The binder, an antibody Fv, covered a surface of an Imm51 family immunity protein from Arachnia where strands bearing hydrophobic and small polar side chains met loops rich in acidic residues. All structures and outcomes here were computed rather than measured, so each effect on binding is a prediction.

Target sequence: MPETTPDFIKHIDLDDGTRSIFFDFDAPPTFEVAEESGHEPGGYFWDGVVRWLIAQGQAPDVSSDPEAGMYSAQGTPQELDELISVLTPYLMEEDKLAALIEEADAAGHDFDD

Starting design: VH: EVQLVESGGGLVQPGGSLRLSCAASGFIFDDFPMNWVRQAPGKGLEWVSYISSNGRSTYYADSVKGRFTISRDNAKNSLYLQMNSLRAEDTAVYYCARTYFSPLHYSFLDHWGQGTLVTVSS VL: DIQLTQSPSSLSASVGDRVTITCQASQDVKKKLNWYQQKPGKAPKLLIYDASNLLTGVPSRFSGSGSGTDFTFTISSLQPEDIATYYCQQEDKRFRMTFGGGTKVEIK

Numbering runs sequentially along each chain, without an antibody scheme. At the outset, heavy-chain CDR2 gathered around target F25 and D26, while heavy-chain CDR3 reached from target I12, L14 and F22 to the loop carrying D65 and E67. The light chain met that loop too, along with target F25, Y44 and D112.

## Step 1

Heavy-chain P103E/H105E was a predicted setback, and the starting design remained the current lead. At position 103, glutamate kept proline's contact with target I12 but lost F22 and a backbone hydrogen bond to S20. At 105, it still bonded to target S72 but lost D65. Extra negative charge probably suited this acidic surface poorly.

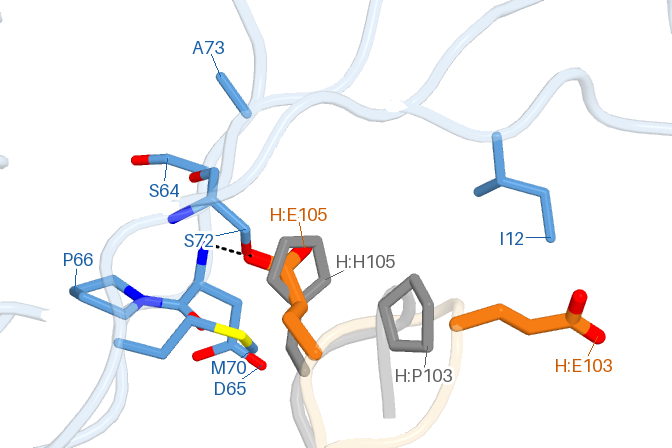
Heavy-chain P103E/H105E near target I12, D65 and S72, with old side chains gray, new ones orange and target residues blue. Only one of the repeated predictions is pictured each time, with dashes for its possible hydrogen bonds; the description keeps to bonds found in a majority of the models.

## Step 2

Following heavy-chain S52N/N54G/Y59V, the target was expected to be bound far worse than by the current lead. Heavy-chain S52 and N54 had both hydrogen-bonded to target D26, while Y59 had only grazed the target. No reliable pose emerged, so disruption around D26 was only a possible cause.

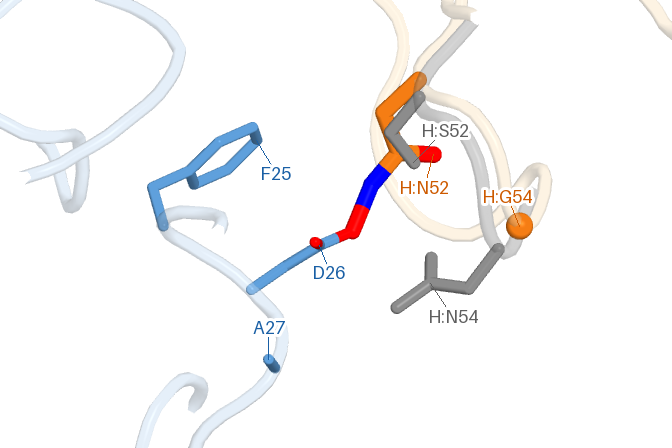
Heavy-chain S52N/N54G beside target F25, D26 and A27.

## Step 3

The heavy-chain N54S/S57Q variant was predicted to associate more readily and became the current lead. Serine at 54 preserved the hydrogen bond to target D26. The longer glutamine at 57 exchanged that position's hydrogen bond for packing against target F25, D26 and F31, and heavy-chain Y59 settled against F25. Broader packing plausibly outweighed the lost bond.

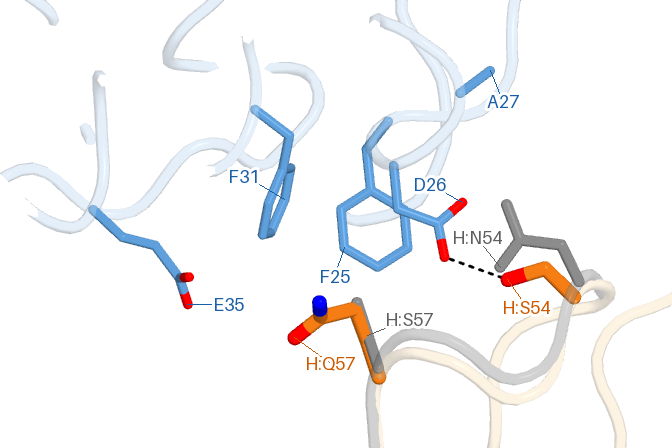
Heavy-chain N54S/S57Q beside target F25, D26 and F31.

## Step 4

In the heavy-chain T99L/H105G variant, modelled recognition improved, and both replacements were carried forward. Position 99 had no stable target contact before or after. Histidine 105 by now only brushed target D65 and E67, and glycine did little more, although heavy-chain F101 gained contact with E67. These contacts did not clearly explain the gain.

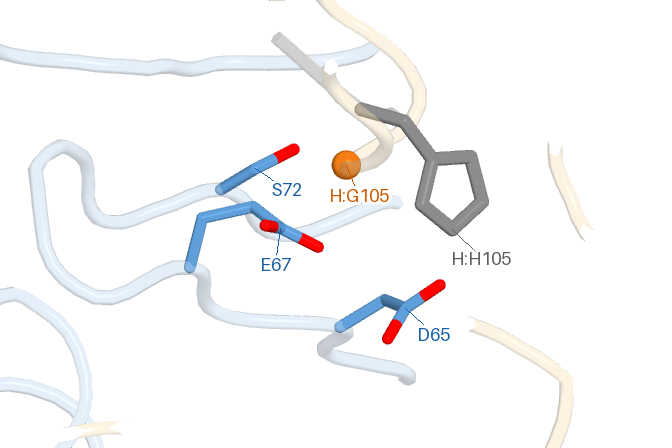
Heavy-chain H105G near target D65, E67 and S72.

## Step 5

Per the model, heavy-chain Y50V/L104F with light-chain D92S probably impaired recognition. The phenylalanine kept leucine's contact with target L14 and added S20, while the other two positions had hardly engaged the target. Elsewhere, target E67 lost a hydrogen bond from heavy-chain S107 and a salt bridge from light-chain K32, suggesting an indirect cost.

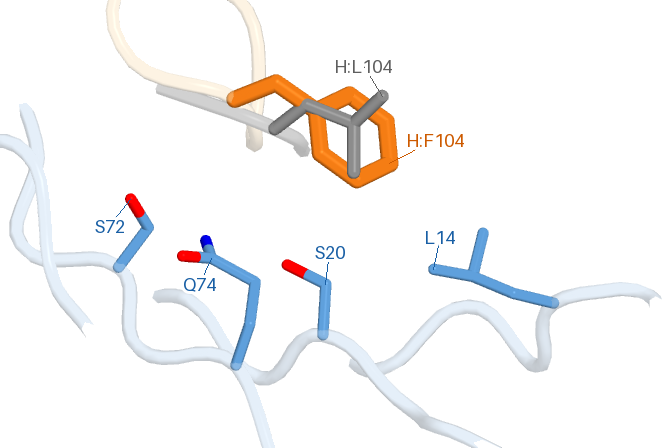
Heavy-chain L104F near target L14 and S20.

## Step 6

Heavy-chain L104V/G105A with light-chain K93M amounted to a large predicted setback. Valine still touched target L14, and alanine rested against D65. Methionine retained lysine's packing on target Y44 but lost D113 and, being uncharged, the salt bridge to D112. That loss may have mattered, though heavy-chain Y59 also left target F25.

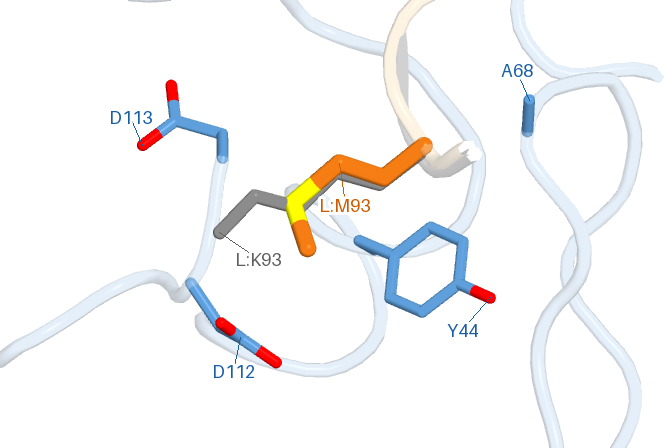
Light-chain K93M near target Y44, D112 and D113.

## Step 7

After heavy-chain L104K/G105R and light-chain F95W, computed binding was far worse than for the current lead, and the complex could not be placed with confidence. The leucine had covered target L14, and the phenylalanine had fitted against target F25, A68 and G69. Charge at the first site or bulk at the second could have interfered, as could arginine replacing a tiny glycine.

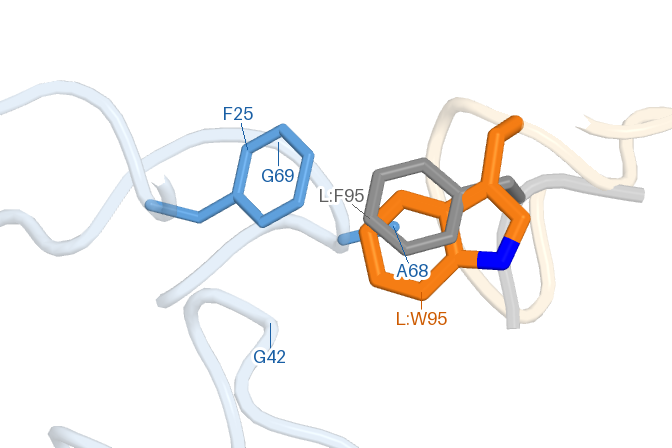
Light-chain F95W, overlaid on the earlier pose, near target F25, A68 and G69.

## Step 8

The variant combining heavy-chain F101D and light-chain K93G was predicted to associate less readily. Aspartate kept contact with target M70 but put negative charge beside E67, where phenylalanine had packed. Glycine gave up all of lysine's contacts, including the salt bridge to target D112. Other light-chain residues engaged target Y44, apparently without compensating.

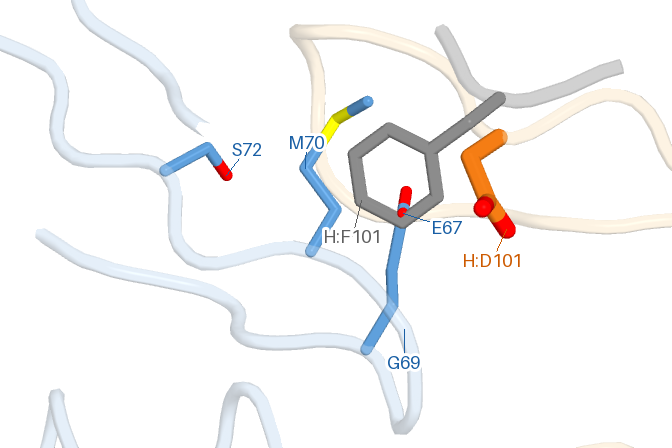
Heavy-chain F101D near target E67, G69 and M70.

## Step 9

With heavy-chain Y59M and light-chain E91Y, modelled recognition was far poorer. The original tyrosine had leaned on target F25, and the glutamate had sat near the like-charged target E67. Removing that repulsion might have seemed helpful, but no dependable pose remained to show whether lost packing or added bulk was responsible.

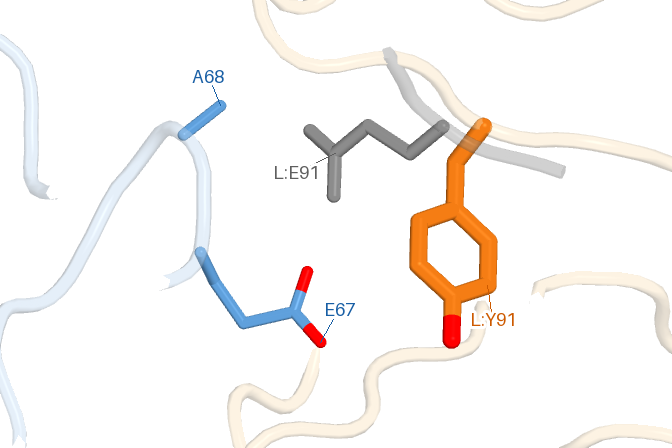
Light-chain E91Y beside target E67 and A68.

## Step 10

The model indicated that heavy-chain S107Y with light-chain F95N probably impaired recognition severely. Tyrosine lay against target E67 and G69 but lacked serine's hydrogen bond to E67. Asparagine kept contact with target A68 and bonded to the G69 backbone, yet lost F25. The new contacts seemed poor substitutes for the serine bond and the aromatic pairing.

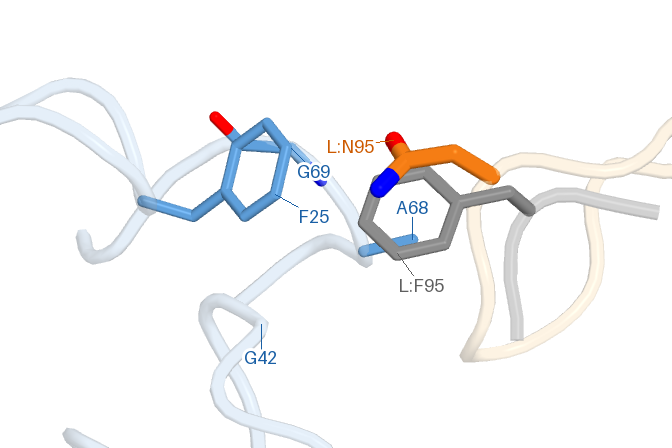
Light-chain F95N near target F25, A68 and G69.

## Step 11

The prediction for heavy-chain S107K with light-chain K93D was a large setback. No trustworthy pose showed what became of serine's hydrogen bond to target E67 or lysine's salt bridge to target D112. Aspartate would presumably repel D112, consistent with the poorer outcomes of both earlier variants lacking light-chain K93.

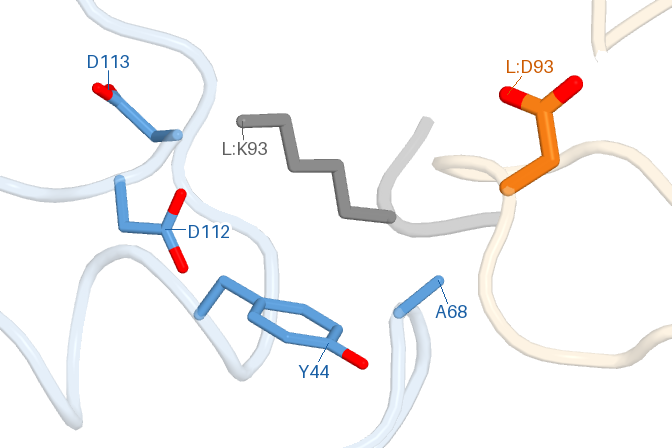
Light-chain K93D, overlaid on the earlier pose, near target Y44, D112 and D113.

## Step 12

Following heavy-chain S52K/G105K, the target was expected to be bound far worse, and the binding geometry was uncertain. Serine had touched target F25 and bonded to D26, while glycine had skimmed target D65, E67 and S72. Despite their complementary charge, long lysines may not have fitted one or both sites.

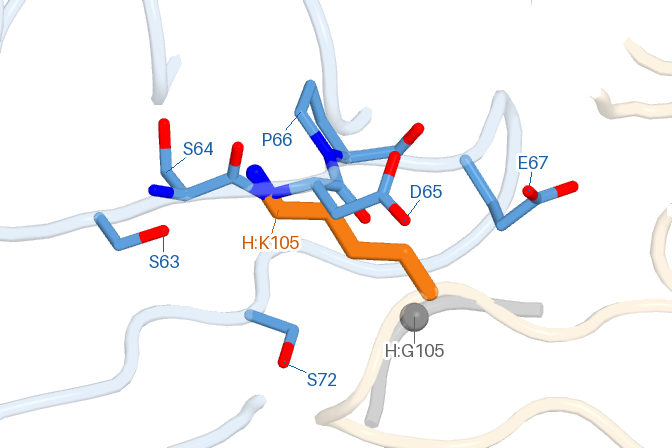
Heavy-chain G105K, overlaid on the earlier pose, near target D65, E67 and S72.

## Step 13

The variant carrying heavy-chain F101M/G105F and light-chain V29I was predicted to associate more readily and became the current lead. Where glycine had made only glancing contact, phenylalanine spread across target S64, D65, S72, A73 and Q74. Methionine kept target M70 and traded E67 for G69. Light-chain position 29 still made no stable contact, but light-chain K30 gained a salt bridge to target D65, and K32 a bond to its backbone. The ring's coverage was a plausible contributor, though it was not tested alone.

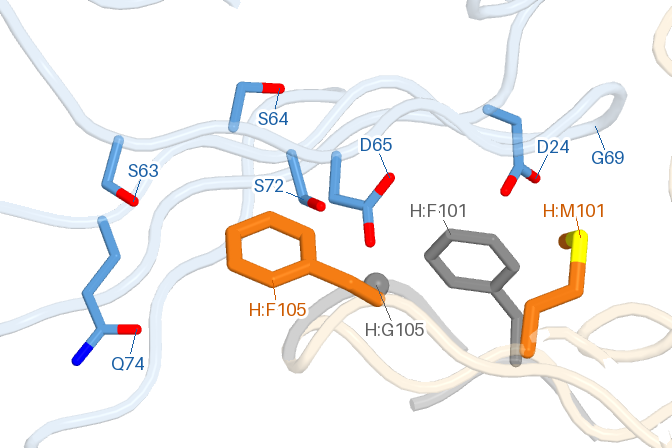
Heavy-chain F101M/G105F near target S64, D65, G69, S72 and Q74.

## Step 14

In the heavy-chain S54N/F105H variant, predicted recognition was poorer than in the current lead. Both replacements restored starting residues. Asparagine still bonded to target D26, although heavy-chain R56 lost its salt bridge there. Histidine added hydrogen bonds to target D65 and S72 but gave up A73 and Q74, while heavy-chain P103 and light-chain K32 lost bonds to S72 and D65, respectively. Its polar contacts apparently did not repay those losses.

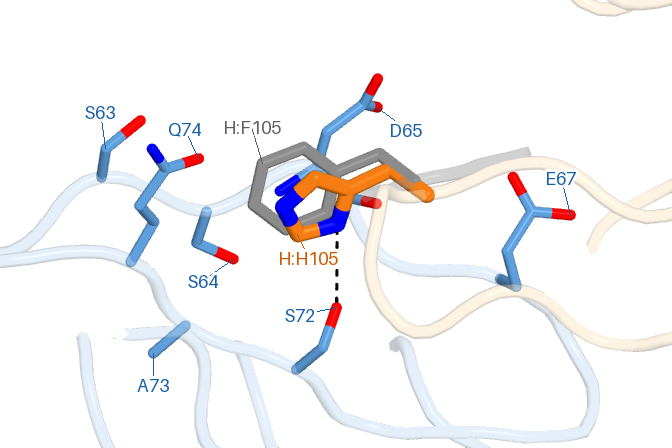
Heavy-chain F105H near target D65, S72, A73 and Q74.

## The resulting design

The best design came from step 13 and was predicted to bind far better than the start. It carried heavy-chain N54S/S57Q/T99L/F101M/H105F and light-chain V29I, and its interface was modelled with confidence.

Final design: VH: EVQLVESGGGLVQPGGSLRLSCAASGFIFDDFPMNWVRQAPGKGLEWVSYISSSGRQTYYADSVKGRFTISRDNAKNSLYLQMNSLRAEDTAVYYCARLYMSPLFYSFLDHWGQGTLVTVSS VL: DIQLTQSPSSLSASVGDRVTITCQASQDIKKKLNWYQQKPGKAPKLLIYDASNLLTGVPSRFSGSGSGTDFTFTISSLQPEDIATYYCQQEDKRFRMTFGGGTKVEIK

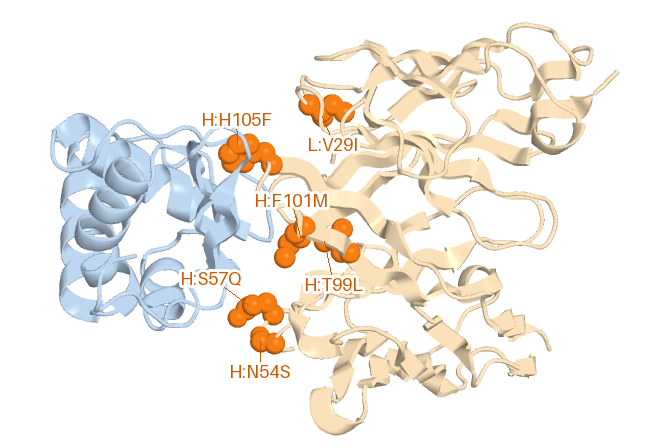
The whole final complex, with the target pale blue, the binder pale orange and side chains differing from the start as orange spheres.

The predictions favored small hydrogen-bonding side chains at heavy-chain 52 and 54 for target D26, with glutamine at 57 reaching target F25 and F31. In heavy-chain CDR3 they favored nonpolar packing: M101 on target M70, P103 on target I12 and F22, L104 on target L14, and F105 between the target's D65 loop and S72 strand. Heavy-chain S107 supplied a hydrogen bond to target E67. Light-chain K30, K32 and K93 paired with the target's acidic loops, and light-chain F95 offered an aromatic face to target F25.

Because replacements always came in groups, these individual preferences remained inferences. The predictions disfavored variants that put acids at heavy-chain 101, 103 or 105, or that replaced heavy-chain S52, Y59, L104 or S107, or light-chain K93 or F95. They also disfavored every variant adding lysine or arginine to the heavy-chain loops, suggesting that even this acidic target rewarded positive charge only where it fitted.